# Fitting a Minibinder to a Treponema MarR Regulator

A tyrosine, with a phenylalanine and an arginine nearby on the same helix, marks the surface that concerns us. It belongs to our target, a MarR family transcriptional regulator from Treponema, and facing it is a helical minibinder of 82 residues.

The target sequence is: MEHMDSSSLVSLISNIHTAASDFLEEKLKEYGLPDMVSSHGFILYRLSLAERLTMGELAQLVNRNKSTVTVLIRKLEAAGFVEREVSEKDSRVVYIKLTPQGREYNDKTKDISRQLIERCYQGFSPEERQTTFALLKRIFNNFKN

The binder begins as: GAEEIRAELIAGASSLLSVLPPEEQRELVARFEARLRASGGTTLIDFDSAMFDVLEGVDPEELVWLPLRTHLFHRDFRRRHR

Here is the predicted structure of the unmutated complex.
């Protein structure tokens, strides 16, 4: 560390970002979540708040048209995260619900995020953590318009 | 164009903020949109700046999900907008 010149800051930040990104992608693989996209997470989270939802209800909650949600649901179903359930009252109504694997998704993503934060601040005091974040945010703010 | 990109960023913010109670989510998304439009923003720098601003004061315990979800959004956004 004493050998790194402060003018090398941008290179250091770039390497930190790459290392953190690689860590997150490795954890996604370990937890059985490769190739998940952000919109899958949103659908899975909304389903965790309810027992079951129709395609129309999901479309409204995620502010997407029904055809887009249908494509996303098919991918989640193929991955084993959701399943369909036909309504007992009306066989034309189909509900979407989480499988046990889909229900675990939210816990897994929380755990991955916690592990990243723990790795970043390993050996830091609370004061060092607060100061580091504040100084990095100050550098970030120097580049925003 | 730029308006289409801003709509995508606003939808992403709504998705990330969905871990909060619906009323709070709506309020923060409205503030996010206002800040993004004021900057004329269409980049992830603009997205992150607006997110930092609207998340100030939110309980850190409610934000434990944010690092991974933000990573996925950034990755997907970069893939779509080279």
């Amino acid at each position: 560390m004493e050998h790194m010149d402060s003018s090398s800051l941008v290179s250091l930040i770039s390497n930190i970002h790459t290392a953190a990104s690689d860590f997150l992608e490795e954890k996604l693989k370990e937890y059985g979540l490769p190739d998940m996209v952000s919109s899958h997470g949103f659908i899975l989270y909304r389903l965790s708040l309810a027992e079951r939802l129709t395609m129309g209800e999901l479309a409204q909650l995620v502010n997407r048209n029904k055809s887009t949600v249908t494509v996303l649901i098919r991918k989640l179903e193929a991955a084993g995260f959701v399943e369909r359930e036909v309504s007992e009252k009306d066989s034309r109504v189909v509900y979407i619900k989480l499988t046990p694997q889909g229900r675990e998704y939210n816990d897994k993503t929380k755990d991955i995020s916690r592990q990243l934060i723990e790795r970043c601040y390993q050996g830091f005091s609370p004061e060092e953590r607060q100061t580091t974040f504040a100084l990095l945010k100050r550098i970030f703010n120097n580049f925003k318009n | 164009g730029a308006e289409e990109i801003r709509a995508e960023l606003i939808a992403g913010a709504s998705s990330l903020l969905s871990v909060l109670p619906p009323e709070e989510q709506r309020e923060l998304v409205a503030r996010f949109e206002a800040r993004l439009r004021a900057s004329g923003g269409t980049t992830l720098i603009d997205f992150d700046s607006a997110m930092f601003d609207v998340l100030e004061g939110v309980d850190p315990e409610e934000l434990v999900w944010l690092p991974l979800r933000t990573h996925l959004f950034h990755r997907d956004f970069r893939r779509r907008h080279r």

Every structure here is a computer model of the two proteins together, and every binding outcome is a prediction, not a measurement. Each mutant carries one replacement in the binder and is compared with the parent sequence, meaning the best design up to that point.

## 1. Pro67Gln

The binder's Pro67, early in helix 4, rests against the target's Ser113 and Ile117. What happens if it becomes glutamine?

Predicted affinity holds about level, and the parent sequence stays. Glutamine touches the same residues, which suggests that this contact does not depend on proline's ring.

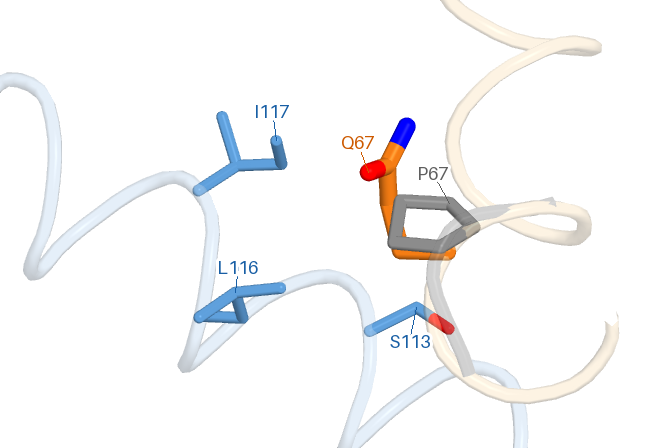
Pro67Gln beside the target's Ser113, Leu116 and Ile117, with the old side chain gray, the new one orange and target residues blue. Throughout, dashed lines are the polar contacts of just the one model drawn; only those that persist from model to model count as bonds in the text.

## 2. Leu72Pro

Midway along helix 4, Leu72 lies against the target's Ser38. How does proline fare here?

The mutant is a far poorer predicted binder and is set aside. Its model gives no reliable placement on the target. Proline lacks the backbone NH needed in the middle of a helix, so it probably distorts the segment that carries much of the interface.

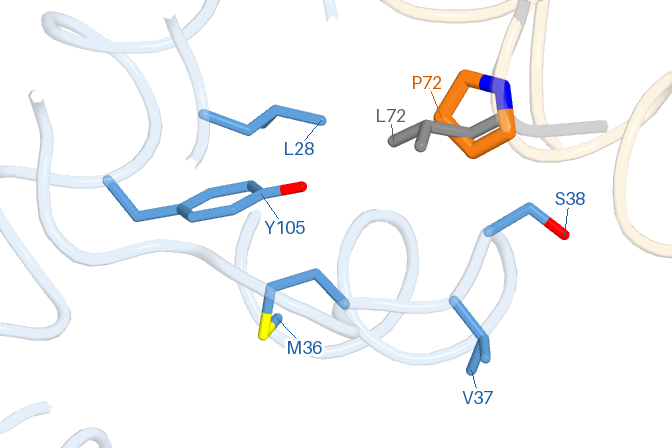
Leu72Pro, overlaid on the parent's pose, near the target's Met36, Val37 and Ser38.

## 3. Leu72Met

Suppose the same leucine, with its contact to the target's Ser38, becomes methionine. What then?

Predicted affinity rises, and this mutant becomes the parent sequence. Met72 keeps Ser38 and also reaches the target's loop residues Met36 and Val37. A longer, unbranched side chain seems to follow this nonpolar stretch more closely.

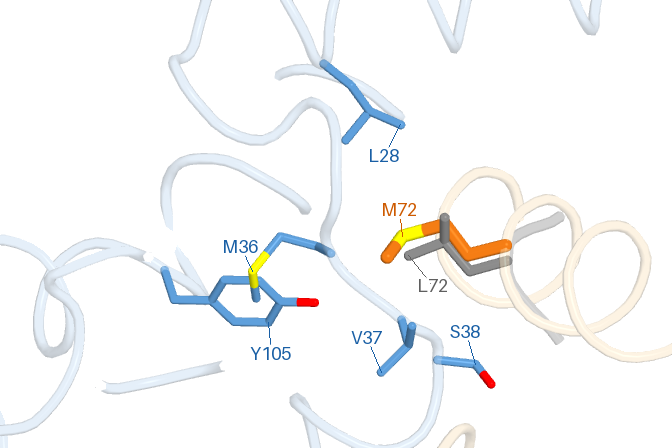
Leu72Met with the target's Met36, Val37 and Ser38.

## 4. Arg75Gln

One helical turn along, Arg75 forms a salt bridge with the target's Glu25 and a hydrogen bond to the backbone of its Met36. What does glutamine do in its place?

It makes a poorer predicted binder, so arginine stays. Gln75 only grazes Glu25, and the binder's Met72 loses Met36 and Val37. Shorter and uncharged, glutamine apparently cannot tie the target's helix and loop together.

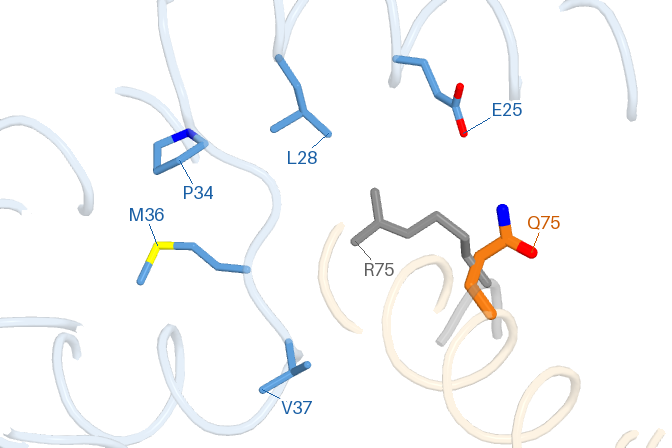
Arg75Gln near the target's Glu25, Met36 and Val37.

## 5. Phe52Ala

On helix 3, the binder's Phe52 lies against the target's Phe140. What follows from replacing it with alanine?

Predicted affinity falls, and the replacement is dropped. Ala52 scarcely reaches Phe140. A methyl group probably buries too little of that ring, and a new contact between the binder's Val64 and the target's Arg114 does not make up the difference.

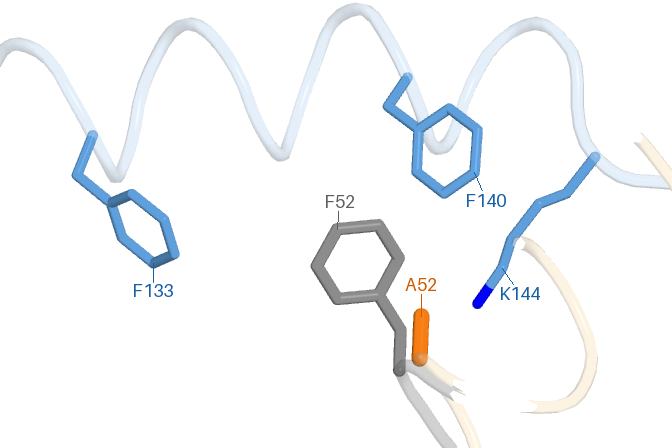
Phe52Ala among the target's Phe133, Phe140 and Lys144.

## 6. Ser49Trp

Ser49, also on helix 3, touches the target's Phe140 and Lys144. How does the design respond to tryptophan?

Predicted affinity is essentially unchanged, and serine is retained. Trp49 keeps those neighbors and adds the target's Asn141 and Phe143. There is evidently room for the ring, but the contacts do not explain why wider coverage brings no gain.

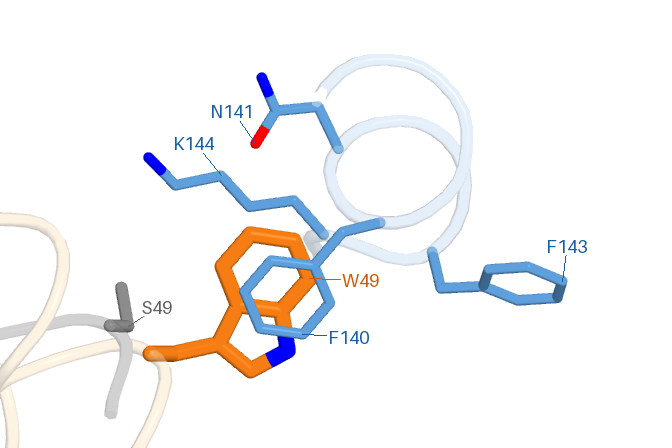
Ser49Trp with the target's Phe140, Asn141, Phe143 and Lys144.

## 7. Arg75Tyr

Return to Arg75, which links the target's Glu25 to the backbone of Met36. What would you expect from tyrosine?

This mutant is a poorer predicted binder and goes no further. Tyr75 makes no lasting contact with the target. Taken with glutamine, it suggests that neither polarity nor bulk substitutes for arginine's flexible reach and positive charge.

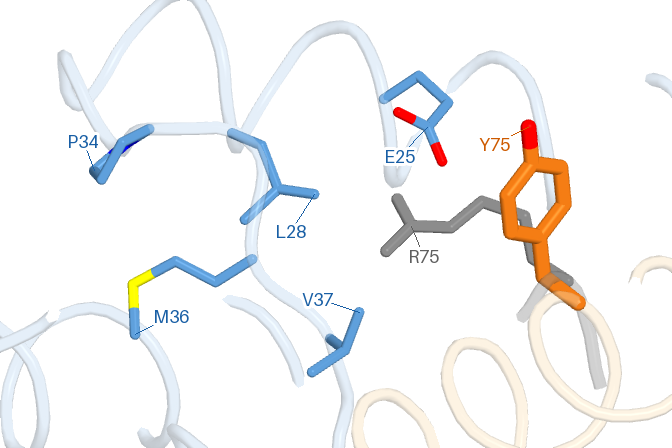
Arg75Tyr near the target's Glu25, Leu28 and Met36.

## 8. Trp65Arg

Near the start of helix 4, Trp65 leans on the target's Lys110, while its backbone hydrogen-bonds to Ser113. Which way does arginine move the prediction?

The mutant is a better predicted binder and takes over as the parent sequence. Arg65 lies against the target's Tyr45 and Lys110 and hydrogen-bonds to the backbone of Asn106. These contacts plausibly outweigh the cost of placing a positive charge near Lys110. The binder's Val64 also gains a backbone hydrogen bond to the target's Ser113 and a contact with Arg114.

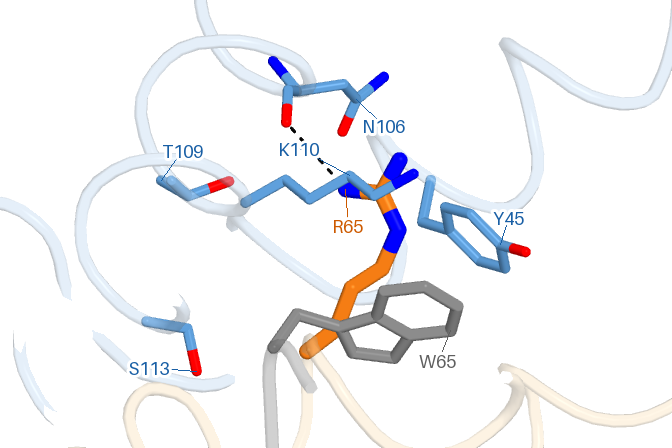
Trp65Arg among the target's Tyr45, Asn106, Lys110 and Ser113.

## 9. His71Tyr

His71, on helix 4, touches the target's Ser21 and Leu24 and hydrogen-bonds to Glu25. What difference, if any, does tyrosine make?

Predicted affinity barely moves, so histidine remains. Tyr71 preserves these contacts and also rests against Glu25. Either ring seems able to cover the patch while offering a polar group to the carboxylate.

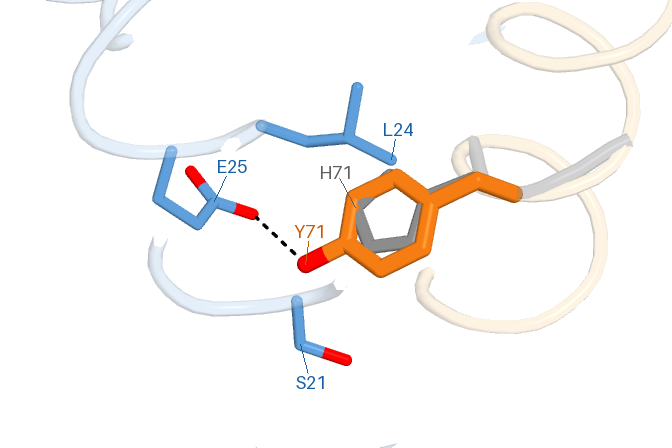
His71Tyr beside the target's Ser21, Leu24 and Glu25.

## 10. Asp76Glu

Asp76, late in helix 4, touches the target's Val37 and hydrogen-bonds to both the backbone and side chain of Ser38. What comes of exchanging it for glutamate?

Predicted affinity falls, and aspartate is kept. Glu76 makes the same contacts, but the binder's Arg75 loses its bond to the target's Met36, and the binder's Arg69 leaves the target's Tyr45. The extra methylene may satisfy Ser38 only by displacing its neighbors.

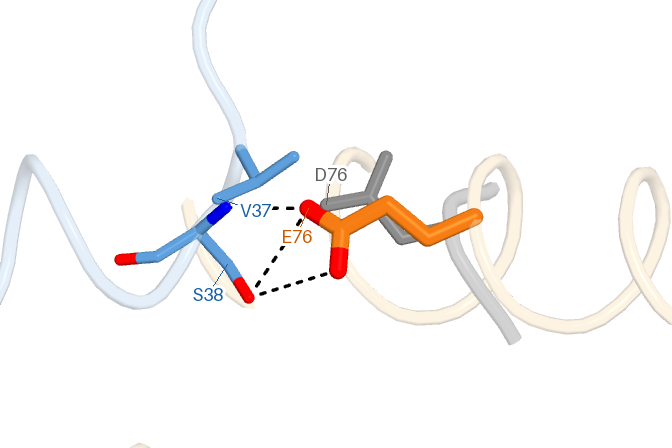
Asp76Glu with the target's Val37 and Ser38.

## 11. Val64Leu

Val64, at the start of helix 4, sits against the target's Lys110 and Arg114, with a backbone hydrogen bond to Ser113. How does leucine compare?

It gives a poorer predicted binder, and the parent sequence stands. Leu64 retains Lys110 and the hydrogen bond but loses Arg114, and the binder's Leu68 no longer rests on Ser113. Valine's compact shape may fit better here.

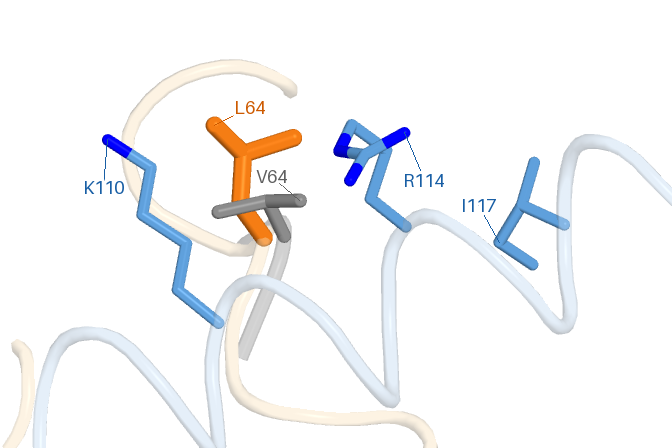
Val64Leu near the target's Lys110, Arg114 and Ile117.

## 12. Arg65Lys

Arg65 touches the target's Tyr45 and Lys110 and bonds to the backbone of Asn106. Where does lysine leave the design?

Predicted affinity falls, so arginine carries on. Lys65 loses those contacts and merely brushes the target's Ser113. Charge alone therefore seems insufficient. Arginine's flat guanidinium group can lie against a ring while donating hydrogen bonds, a combination that lysine's amine serves less well.

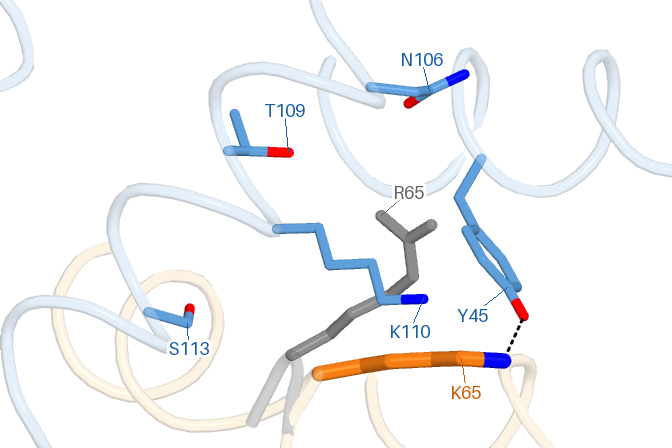
Arg65Lys among the target's Tyr45, Asn106, Lys110 and Ser113.

## 13. Ser18Asp

Over on helix 1, the binder's Ser18 touches the target's Phe42 and Arg46. What is the effect of aspartate?

Predicted affinity rises sharply, and the mutant is adopted as the parent sequence. Asp18 rests against the target's Tyr45 and Arg46 and forms a salt bridge with that arginine. This charge pairing is the likely source of the gain, which comes even though the binder's Gln25 gives up its hydrogen bond to Arg46.

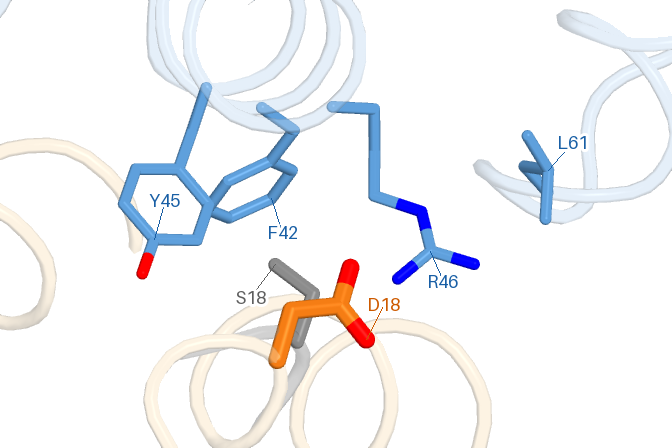
Ser18Asp with the target's Phe42, Tyr45 and Arg46.

## 14. Asp18Asn

Asp18 now touches the target's Tyr45 and pairs with Arg46. What happens with asparagine, similar in shape but neutral?

The mutant is a poorer predicted binder, and aspartate stays. Asn18 leaves both residues and hydrogen-bonds to the backbone of the target's Phe42 instead. Since size hardly changes, the comparison points to negative charge as the useful feature.

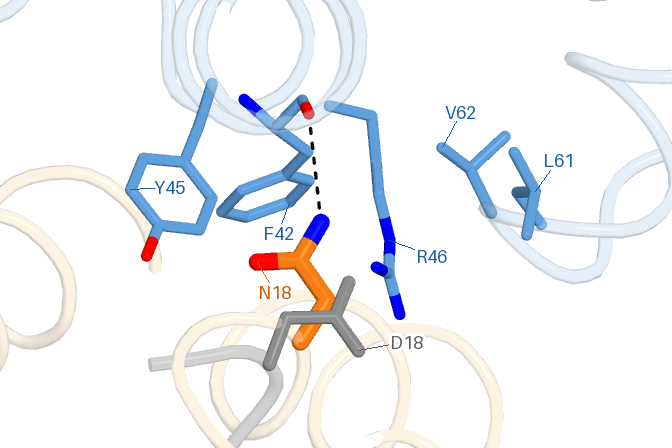
Asp18Asn near the target's Phe42, Tyr45 and Arg46.

## 15. Leu66Met

Leu66, on helix 4, makes only glancing contact with the target's Ser113. How does methionine do there?

Predicted affinity is much the same, leaving the parent sequence in place. Met66 is just as peripheral, which probably explains the tolerance. The binder's Val64 loses its contacts with the target's Ser113 and Arg114 at no evident cost, a warning against reading too much into any single contact.

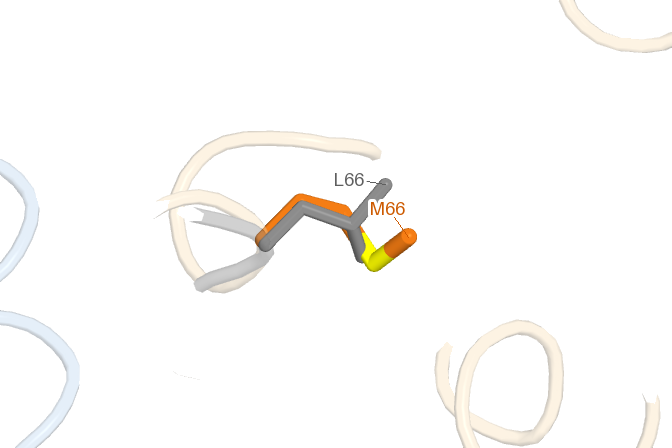
Leu66Met, with no target residue close enough to be drawn.

## 16. Val64Pro

Consider Val64 again, against the target's Lys110 and Arg114 and bonded through its backbone to Ser113. What does proline bring to this end of the helix?

Predicted affinity falls, and valine is retained. Pro64 keeps only Lys110. Farther away, the binder's Asp18 loses its salt bridge with the target's Arg46. Like leucine, proline may seat helix 4 differently, here with effects that spread across the interface.

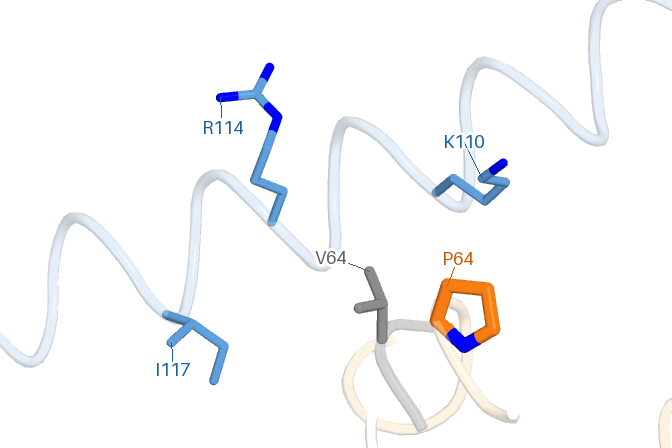
Val64Pro near the target's Lys110, Arg114 and Ile117.

## 17. Met72Ala

Met72 spans the target's Met36, Val37 and Ser38. What is the outcome with alanine?

The result is a far poorer predicted binder, so methionine stays. Ala72 touches only Ser38, and the binder's Leu16 and Arg69 both lose the target's Phe42. Alanine suits helices well, so the likely problem is missing nonpolar bulk. That fits the order of methionine, then leucine, then alanine.

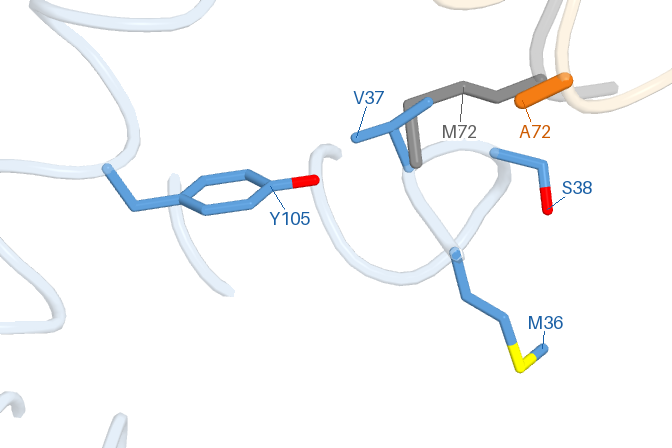
Met72Ala with the target's Met36, Val37 and Ser38.

## 18. Arg69Leu

In the parent sequence, Arg69 on helix 4 lies against the target's Phe42. How does leucine fare beside that ring?

Predicted affinity falls steeply, and the replacement is rejected. Leu69 loses Phe42 and only skims the target's Tyr105, while the binder's Val19 parts from the target's Tyr45. Leucine may be too short, and it cannot offer the attraction between a cation and an aromatic ring, though one replacement cannot separate these explanations.

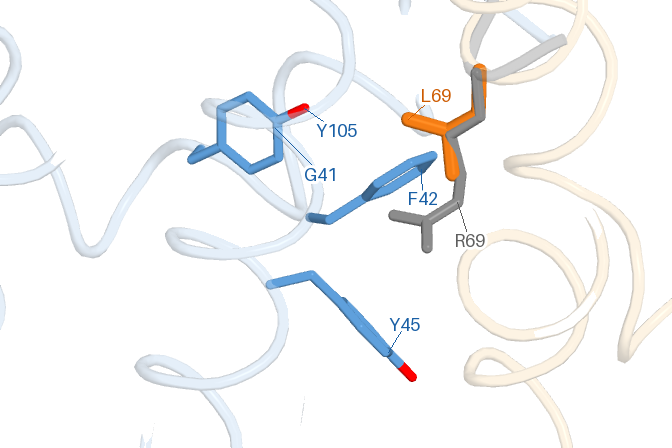
Arg69Leu among the target's Gly41, Phe42, Tyr45 and Tyr105.

## 19. Phe52Leu

The binder's Phe52 still rests on the target's Phe140. What happens when it becomes leucine?

The mutant is a comparable predicted binder, and phenylalanine remains. Leu52 keeps Phe140 and also touches the target's Phe133. Set beside the alanine result, this suggests that the position needs nonpolar bulk but not necessarily a ring.

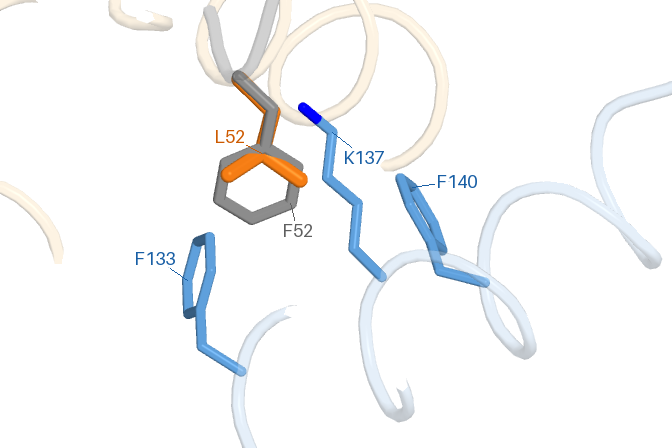
Phe52Leu with the target's Phe133, Lys137 and Phe140.

## What the target asks of a binder

The best design carries Leu72Met, Trp65Arg and Ser18Asp. It is a far better predicted binder than the starting design, and its interface is modeled with confidence.

Its sequence is: GAEEIRAELIAGASSLLDVLPPEEQRELVARFEARLRASGGTTLIDFDSAMFDVLEGVDPEELVRLPLRTHMFHRDFRRRHR

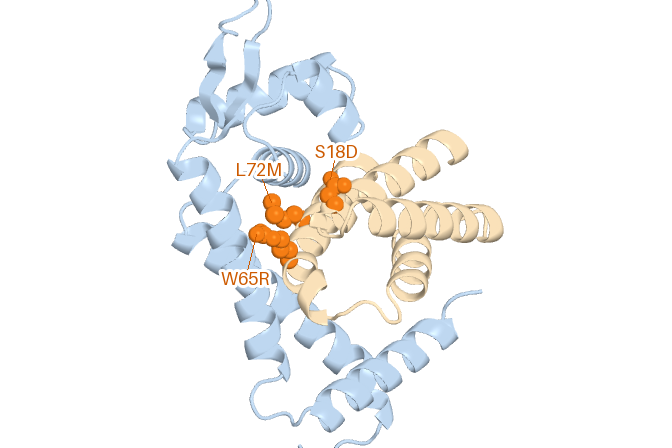
The final complex, with the target pale blue, the binder pale orange and the side chains that differ from the start shown as orange spheres.

Helix 4 carries much of the interface. The predictions favor compact valine at binder position 64 and arginine at both 65 and 69, beside the target's Tyr45 and Phe42 respectively. They favor methionine at 72 along the target's Met36 to Ser38, arginine at 75 for its Glu25, and the short acid aspartate at 76 for its Ser38. The binder's Leu68 sits among the target's Leu24, Leu28 and Ile112, but is never varied here.

On helix 1, the predictions favor a negative charge at position 18, facing the target's Arg46. On helix 3, they favor a sizable nonpolar side chain at 52, against the target's Phe140. Binder positions 49, 66, 67 and 71 accept the replacements tried with little predicted change.

The predictions disfavor proline at 64 or 72, alanine at 52 or 72, leucine at 64 or 69, and neutral side chains at 18 or 75. Even lysine for Arg65 or glutamate for Asp76 lowers predicted affinity, so a binder for this surface seems to need the right reach and shape along with the right charge.